Target, the LPS-assembly lipoprotein LptE: MEPSEVKGGSVIPVYRSIRAGLLIVFAVGLSCSYGFRGSLPEHIQSVKIIHFRSRVTQYGLEQDLTSRVIEMIIRDGRLSIAVENQDSEIEGTVAQYTKTPYSYTSAEVVEEYKLEIRVDISFADLLQERDIIASESVTTWLVYDPDAESEIEARNRLLEESAEDIVRRCLSGW
Binder, the starting design, a 71-residue minibinder: WYRRLIRRLKRIINYYMYRYGFTEREQRDVRHMYRLVRKAAREGASREKIRRLARRVIRRVLDYARRRLAQ

Modelled complex:
Amino acid sequence: MEPSEVKGGSVIPVYRSIRAGLLIVFAVGLSCSYGFRGSLPEHIQSVKIIHFRSRVTQYGLEQDLTSRVIEMIIRDGRLSIAVENQDSEIEGTVAQYTKTPYSYTSAEVVEEYKLEIRVDISFADLLQERDIIASESVTTWLVYDPDAESEIEARNRLLEESAEDIVRRCLSGW
Amino acid sequence: WYRRLIRRLKRIINYYMYRYGFTEREQRDVRHMYRLVRKAAREGASREKIRRLARRVIRRVLDYARRRLAQ
Repeated sequence: MEPSEVKGGSVIPVYRSIRAGLLIVFAVGLSCSYGFRGSLPEHIQSVKIIHFRSRVTQYGLEQDLTSRVIEMIIRDGRLSIAVENQDSEIEGTVAQYTKTPYSYTSAEVVEEYKLEIRVDISFADLLQERDIIASESVTTWLVYDPDAESEIEARNRLLEESAEDIVRRCLSGW
Repeated sequence: WYRRLIRRLKRIINYYMYRYGFTEREQRDVRHMYRLVRKAAREGASREKIRRLARRVIRRVLDYARRRLAQ
């Protein structure tokens, strides 16, 4: 008569279940530790930013955008900025800049505006003599309230976001 | 009172952004609008202006939430 017998098998199955669970967690952890860093060809180490052109009448958009793109590439660190003997080139053209009503008050007065910029970009691999991006439009837009900020403040924010979109497309879309 | 409004507004924004999974552009937009409410309060804007700006943030947040529910 063994009323107090402890089932040793329940300890062993728990041990096996724990090891199986640990292996699953370990495998998942290994998968999550992989970083994605291979979006840039290894042979491209430098880029020249050709001063952007403009097809619009608003003053200074292309100069401001060029400066922001250069700054962001420096901050990213994967490519160095070159003035000569570059591995690659980025060109851009400000093709459109528009301000349109976005929302209205109950009295049908414009409450908010949409600012939109379209930049046509190209990105060339000069070592392989190929286009990474032959021609592509990068469109960026935002909404602003003229009672809360000026158009100049909103424009600066738009240019920052456009530069981010351009750099992301060039450096992440390979 | 605007400190309480601003804290409540931040909680509302964070709740909806998290619950409905706003896109990156939508998050940038509502965070910027929140910063503009804070700026107006620091600069001594009228209570009416601060409330108007806050209502716009709430309206925008709800509009984005509706767009997420529609997909």

LptE works with LptD to place lipopolysaccharide in the bacterial outer membrane. The site studied here combines a strand region (Y102, E111, E112, T139 to W141, V143), a loop (D145 to E149) and a helix (R157 to R168). It is rich in acids, with W141, Y102 and V143 offering flatter or greasier surface.

The binder meets it with helices 2 and 3. On helix 2, R25 lies against the target's W141, R28 pairs with E164, H32 hydrogen-bonds to E149 and R157, and L36 rests on E149. On helix 3, R52, R56, R59 and R60 form salt bridges with target acids among E111, E112, D145 and D147, while K49 hydrogen-bonds to the backbone of D147.

Structures and outcomes alike are inferred by a structure prediction model from how it rates each interface; none is measured. Each step changes the parent, meaning the best design so far.

Step 1: N14D

N14 sits on the binder's helix 1 and has no steady contact with the target. The change swaps a neutral amide for a negative acid of similar size. Say whether N14D raises binding.

Prediction: It doesn't; binding is about flat, and the parent stays. D14 also finds no steady target contact. The binder's R52 loses its salt bridge with D145, but that shift comes with no clear cost. A position facing away from the target plausibly has little direct say.

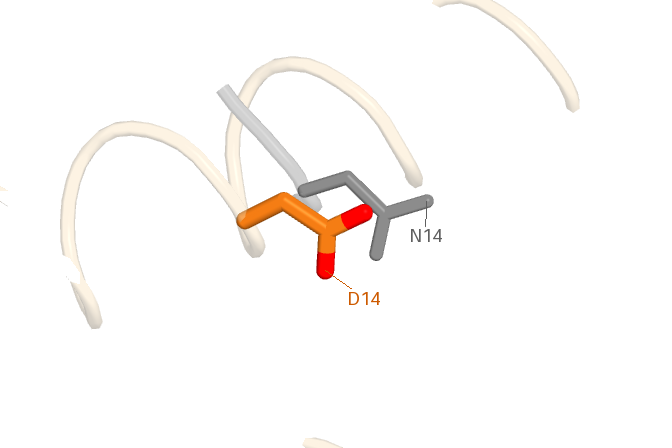
Close-up of N14D, old side chain gray and new one orange, with no target residue (blue elsewhere) close enough to be drawn. Dashes in these pictures mark polar contacts in a single prediction; a bond that most other predictions lack is treated as absent in the text.

Step 2: H32Q

H32, on helix 2, hydrogen-bonds to the target's E149 and R157 and packs against both. Glutamine is polar too, but has no ring. Does the H32Q variant weaken or strengthen the association of the binder with the target?

Prediction: Weakens it, so H32 is kept. The model doesn't place Q32 with confidence, so its new contacts can't be read. The likely reason is that polarity alone doesn't replace what histidine does between E149 and R157.

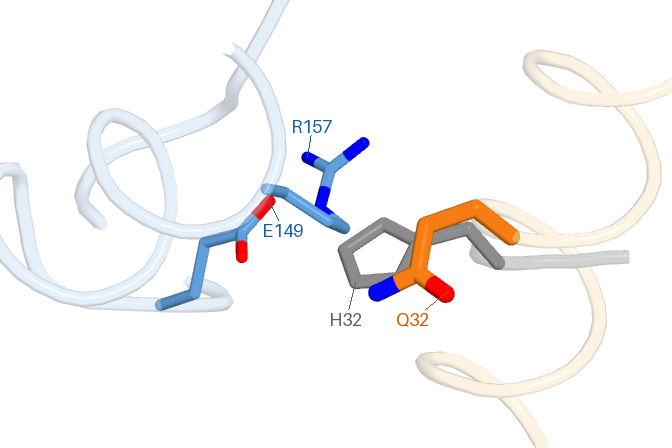
Close-up of H32Q beside the target's E149 and R157.

Step 3: H32F

The same histidine now becomes phenylalanine, which keeps an aromatic ring but gives up the polar nitrogens. Can you please tell me, is the H32F variant better, worse, or the same as the parent for binding the target?

Prediction: Far worse, and the parent stands. The pose is again uncertain. Phenylalanine's side chain cannot hydrogen-bond, so it probably leaves the charged E149 and R157 without a polar partner.

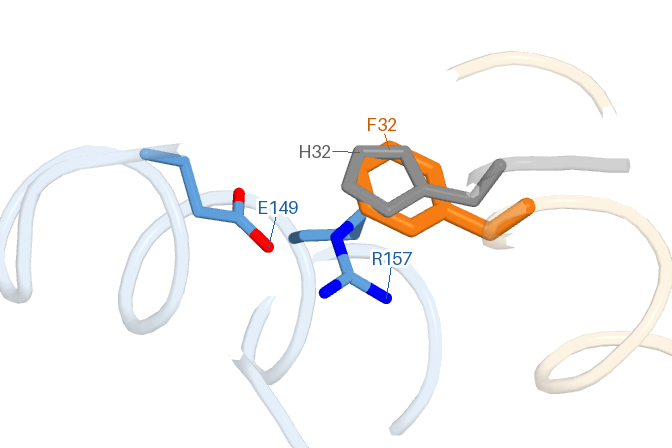
Close-up of H32F beside the target's E149 and R157.

Step 4: H32D/R59V

Two changes arrive together. H32 has its bonds to E149 and R157; R59, on helix 3, forms a salt bridge with the target's E111. Aspartate brings a negative charge, and valine removes a positive one. Weaker or stronger: the binder with H32D/R59V?

Prediction: Weaker, by a large margin; neither change is carried forward. No reliable pose shows what D32 or V59 touches. Both changes make the binder more negative at an acid-rich site, which likely hurts, but the pair cannot say which matters more.

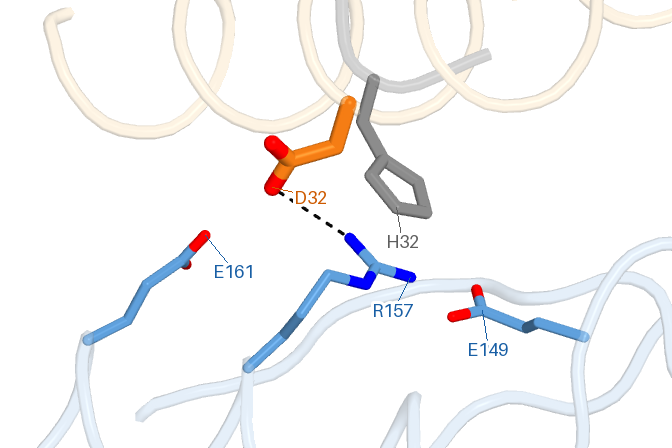
Close-up of H32D beside the target's E149, R157 and E161.

Step 5: R56Y

R56, on helix 3, packs against the target's E111, E112 and D145, with salt bridges to E111 and D145. Tyrosine is large and can hydrogen-bond, but is neutral. Claim: the R56Y variant is a better binder than the parent. Agree or disagree?

Prediction: Disagree; it binds worse, and R56 stays. Y56's own contacts are too uncertain to describe. Losing a positive charge among three acids is the probable cause.

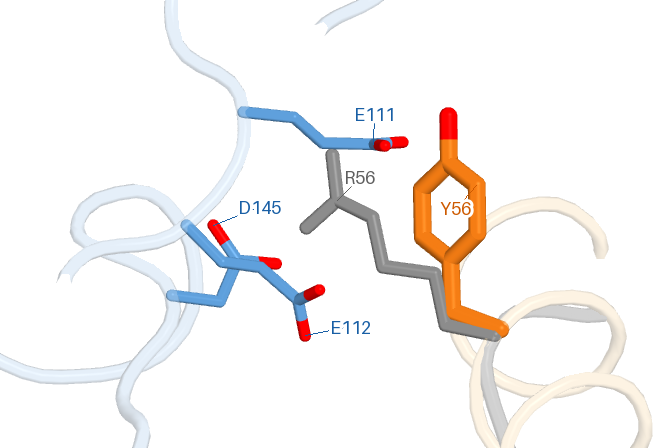
Close-up of R56Y, laid onto the earlier design's pose, with the target's E111, E112 and D145.

Step 6: L36P

L36, on helix 2, packs against the target's E149. Proline is also nonpolar, but it fits poorly inside a helix. Should I expect L36P to leave binding to the target intact, or change it?

Prediction: Change it, much for the worse; L36 remains in the parent. The interface is no longer modelled with confidence. Proline probably disturbs helix 2, which also carries R28 and H32, so the harm may reach beyond one side chain.

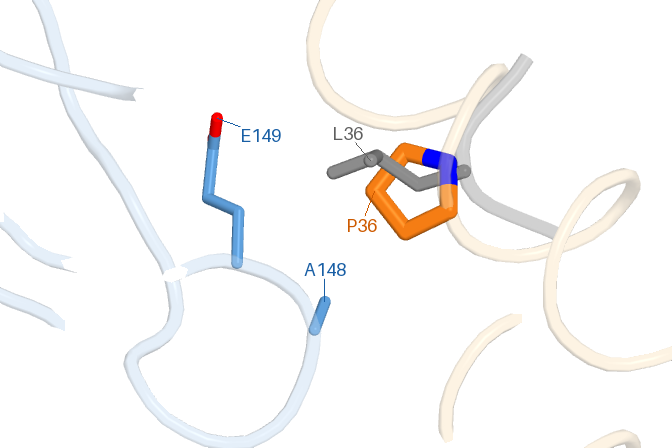
Close-up of L36P, laid onto the earlier design's pose, with the target's A148 and E149.

Step 7: R60W

R60, on helix 3, pairs with the target's E112 and packs on V143. Tryptophan offers a broad aromatic surface without the charge. Say whether R60W raises binding.

Prediction: It doesn't; it lowers it greatly, and the arginine is retained. W60's placement is unclear. Whatever tryptophan might gain near V143, it cannot form the salt bridge to E112, a likely part of the loss.

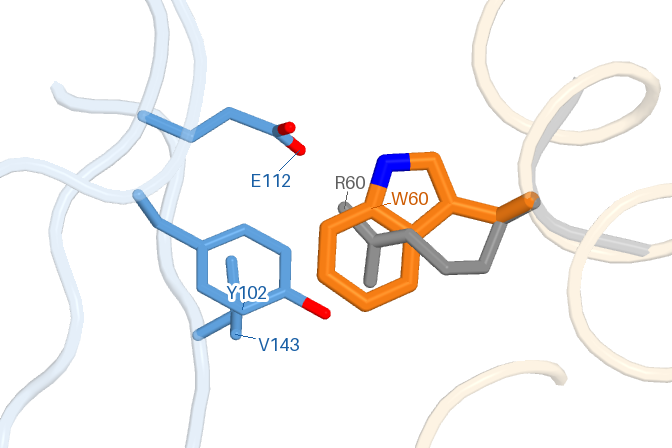
Close-up of R60W, laid onto the earlier design's pose, with the target's Y102, E112 and V143.

Step 8: R52W

R52, also on helix 3, forms salt bridges with D145 and D147 in the target's loop. The change again trades positive charge for a bulky aromatic. Does the R52W variant weaken or strengthen the association of the binder with the target?

Prediction: Weakens it, and severely; R52 stays. The model gives no dependable position for W52. Two acids losing a positive partner is the simplest inference.

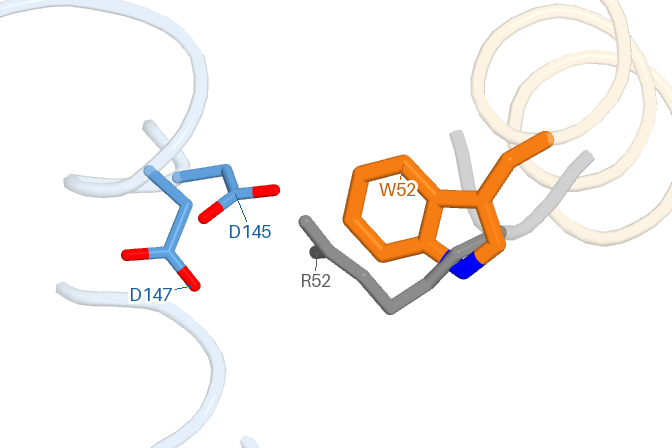
Close-up of R52W beside the target's D145 and D147.

Step 9: H32S

Back on helix 2, H32 still bridges the target's E149 and R157. Serine is polar but much smaller. Can you please tell me, is the H32S variant better, worse, or the same as the parent for binding the target?

Prediction: Worse, so histidine holds its place. S32 has no trustworthy pose. Its short side chain probably cannot cover both neighbors as histidine does.

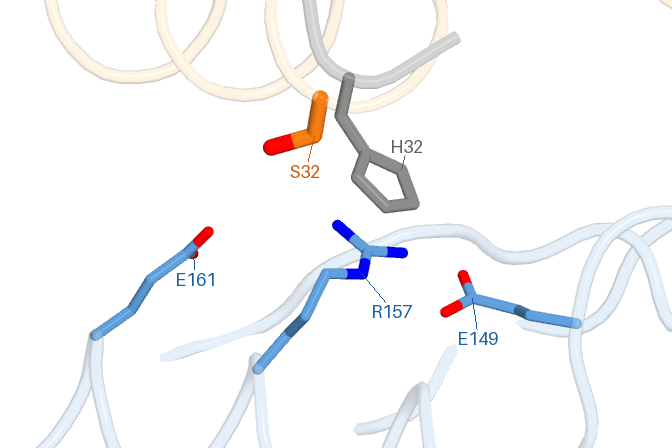
Close-up of H32S beside the target's E149, R157 and E161.

Step 10: D29L/L53E

D29, on helix 2, only grazes the target's V143, and L53, on helix 3, only grazes D145 and A148. One change adds a greasy side chain; the other puts an acid where a greasy one was. Weaker or stronger: the binder with D29L/L53E?

Prediction: Weaker, by far; both original residues return. Neither new residue is confidently placed. E53 would bring negative charge near D145, a plausible problem, but the pair doesn't separate its effect from that of D29L.

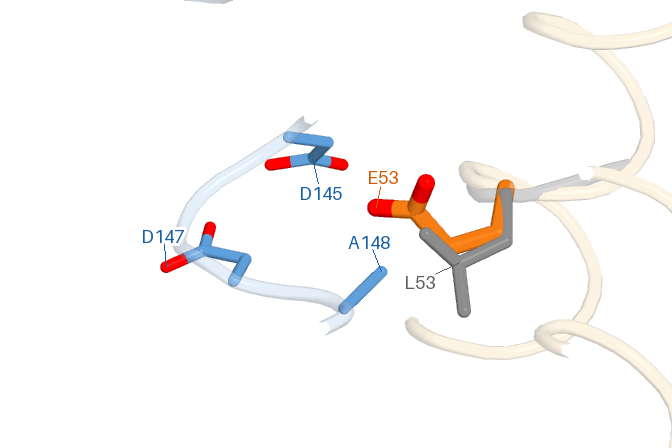
Close-up of L53E, laid onto the earlier design's pose, with the target's D145, D147 and A148.

Step 11: L53E/R59N

L53E returns, now with R59N, which replaces the arginine paired to the target's E111 with a shorter, neutral amide. Claim: the L53E/R59N variant is a better binder than the parent. Agree or disagree?

Prediction: Disagree; it binds far worse, and the parent is unchanged. The new contacts remain unresolved. Together the changes add a negative charge and remove a positive one, likely a poor trade beside acids, though the blame cannot be divided.

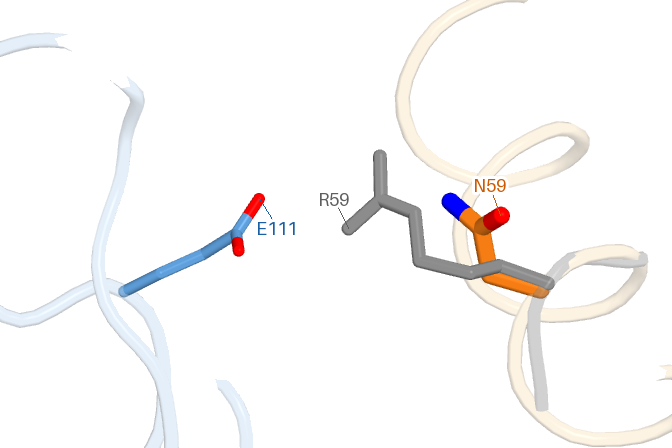
Close-up of R59N, laid onto the earlier design's pose, with the target's E111.

Step 12: D29N/L36R

D29 lightly touches the target's V143, while L36 packs on E149. The changes neutralize the first and give the second a long, positive side chain. Should I expect D29N/L36R to leave binding to the target intact, or change it?

Prediction: Change it, strongly for the worse; neither change is kept. The model is unsure where N29 and R36 go. An arginine near E149 might look attractive, yet charge alone evidently doesn't rescue this pair. Which change does the damage is unknown.

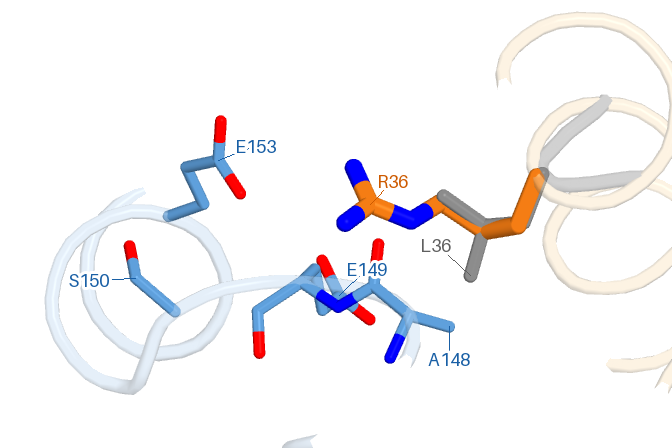
Close-up of L36R, laid onto the earlier design's pose, with the target's A148, E149, S150 and E153.

Step 13: E24R

E24 lies near the start of helix 2 and makes no steady target contact. Arginine reverses its charge and reaches further. Say whether E24R raises binding.

Prediction: It does, by a large margin, and E24R joins the parent. R24 packs on the target's R168, although the two positive charges sit close together. K49, R52 and R59 lose polar contacts with D147 or E111, so the contacts don't explain the gain. A better overall charge match to an acid-rich site is one tentative inference.

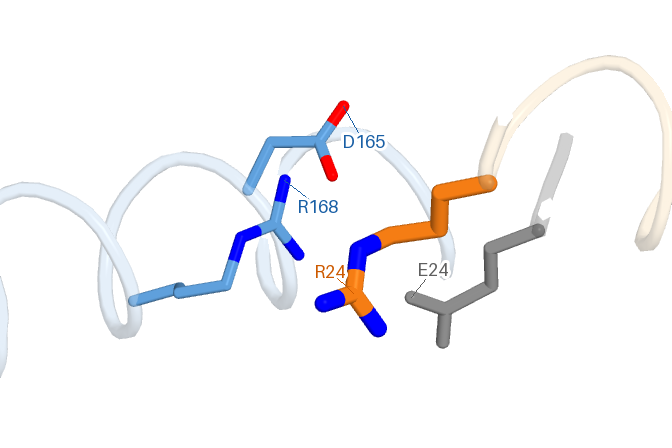
Close-up of E24R beside the target's D165 and R168.

Step 14: R25Q/D63R

R25, next to R24 on helix 2, packs on the target's W141. D63, on helix 3, has no steady target contact. One change removes a positive charge; the other turns a negative one positive. Does the R25Q/D63R variant weaken or strengthen the association of the binder with the target?

Prediction: Strengthens it, and both changes enter the parent. Q25 hydrogen-bonds to W141 and to the backbone of T139 and W141, and packs on T140 and W141. R63 hydrogen-bonds to and packs on Y102. The binder's E26 and Y64 now pack on W141, and R60 on Y102. These added contacts probably help, but the credit belongs to the pair.

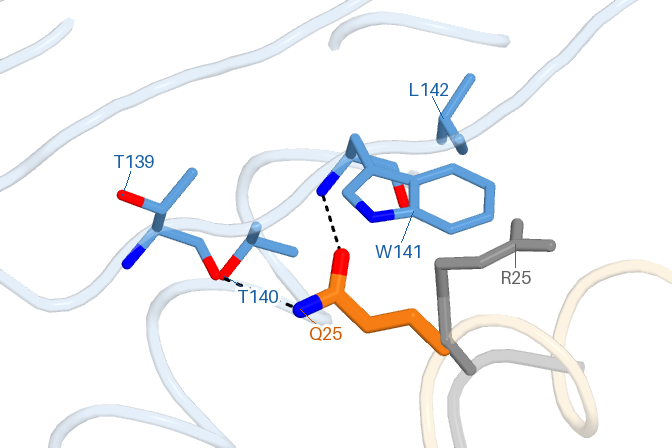
Close-up of R25Q beside the target's T139, T140, W141 and L142.

Step 15: D29N

In the new parent, D29 lightly touches the target's W141 and V143. Asparagine is nearly the same size but uncharged, and here it is tried alone. Can you please tell me, is the D29N variant better, worse, or the same as the parent for binding the target?

Prediction: Worse, so D29 stays. N29 actually packs more closely on V143. Y64 gains a hydrogen bond to Y102 while R63 loses its own. This near-even exchange doesn't explain the drop.

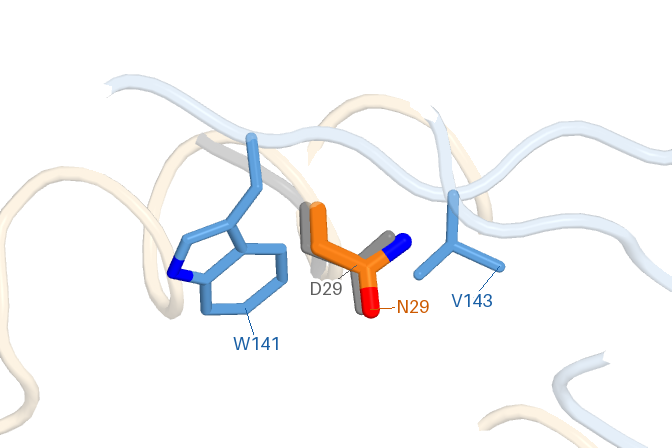
Close-up of D29N beside the target's W141 and V143.

Step 16: Y64F

Y64, on helix 3, packs on the target's W141. Phenylalanine keeps the ring and drops the hydroxyl. Weaker or stronger: the binder with Y64F?

Prediction: Neither; it is about equal, and the parent keeps Y64. F64 still packs on W141, and R60 gains packing on V143. The ring is likely what counts here, since the hydroxyl makes no recorded target contact in the parent.

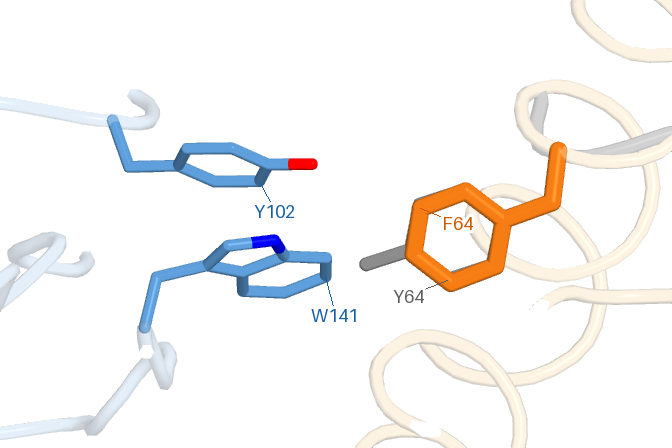
Close-up of Y64F beside the target's Y102 and W141.

Step 17: D29N/Y64F

The two preceding changes are now combined, with D29 still lightly touching W141 and V143 and Y64 packing on W141. Claim: the D29N/Y64F variant is a better binder than the parent. Agree or disagree?

Prediction: Disagree; it binds far worse, and neither change is adopted. N29 hydrogen-bonds to the backbone of V143 and packs on it; F64 packs on W141 and V143. R28, R59 and R60 gain polar contacts, but R56 loses packing on E111, and R60 and R63 lose contacts with Y102. The tally doesn't account for so large a fall.

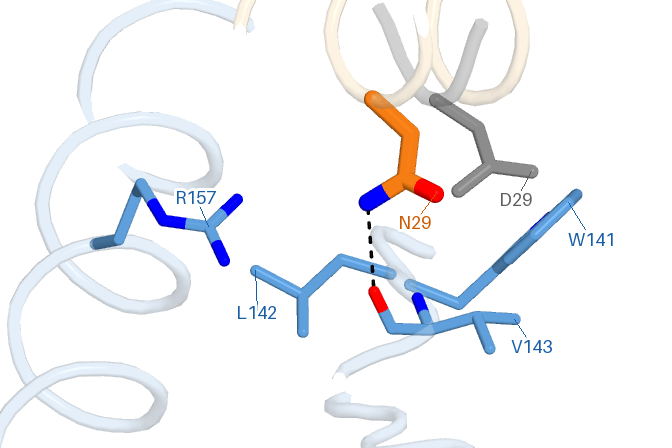
Close-up of D29N in the double variant, beside the target's W141, L142, V143 and R157.

Step 18: H32A

H32 still hydrogen-bonds to the target's E149 and R157, and packs on R157. Alanine removes nearly all of that side chain. Should I expect H32A to leave binding to the target intact, or change it?

Prediction: Change it, far for the worse; H32 stays. A32 only brushes R157. New salt bridges from R28 to E161 and R59 to E111, plus R60 packing on V143, don't make up for it. Losing histidine's polar contacts is the likely reason.

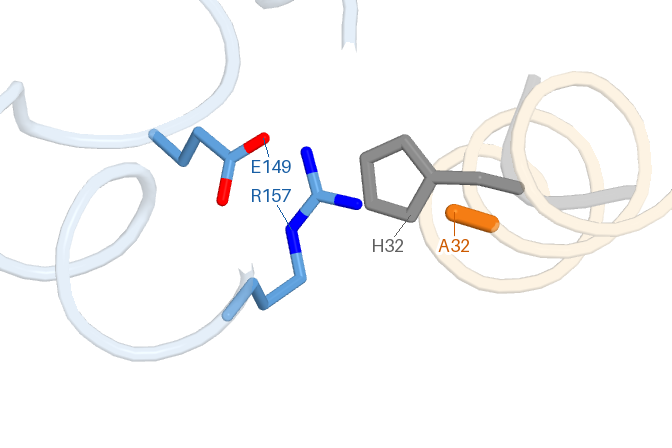
Close-up of H32A beside the target's E149 and R157.

What this target wants

The best design carries E24R, R25Q and D63R, and is predicted to bind far better than the start.

Final design: WYRRLIRRLKRIINYYMYRYGFTRQEQRDVRHMYRLVRKAAREGASREKIRRLARRVIRRVLRYARRRLAQ

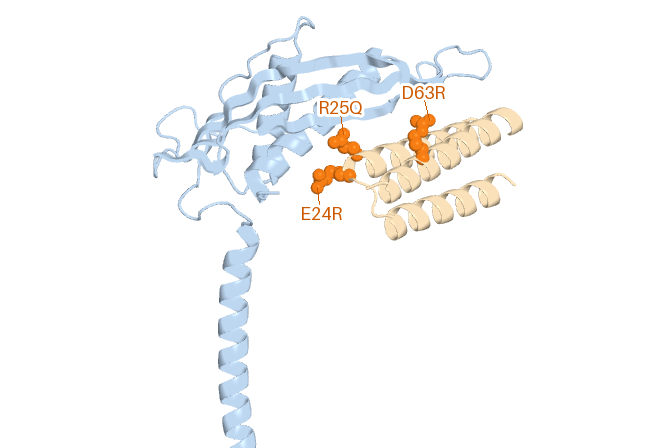
The whole final complex, target pale blue and binder pale orange, with the side chains that differ from the start as orange spheres.

The predictions favor a binder whose helix 3 presents arginine to the target's acids. R56 and R60 face E111, E112 and D145, and replacing either with a neutral aromatic is costly. R52W was also costly in the starting design, although R52 has no listed contact in the final one. R59 was changed only alongside other residues, so its own weight is unknown.

On helix 2, position 32 wants histidine between E149 and R157. Glutamine and serine are predicted to be worse, phenylalanine and alanine far worse; aspartate failed only in a pair. Keep L36 as well: proline there is strongly disfavored, and arginine failed together with D29N. Keep D29, since asparagine alone is predicted to weaken binding, for reasons the contacts don't show.

Around W141 and Y102, the favored set is Q25, R63 and an aromatic at 64, where tyrosine and phenylalanine rank alike. Q25 and R63 came as a pair, so their shares are unresolved. Arginine at 24 is strongly favored, even beside R168.

Avoid trading the arginines that face acids for aromatics, and be wary of adding acids near D145: L53E appeared in two failed pairs, though never alone.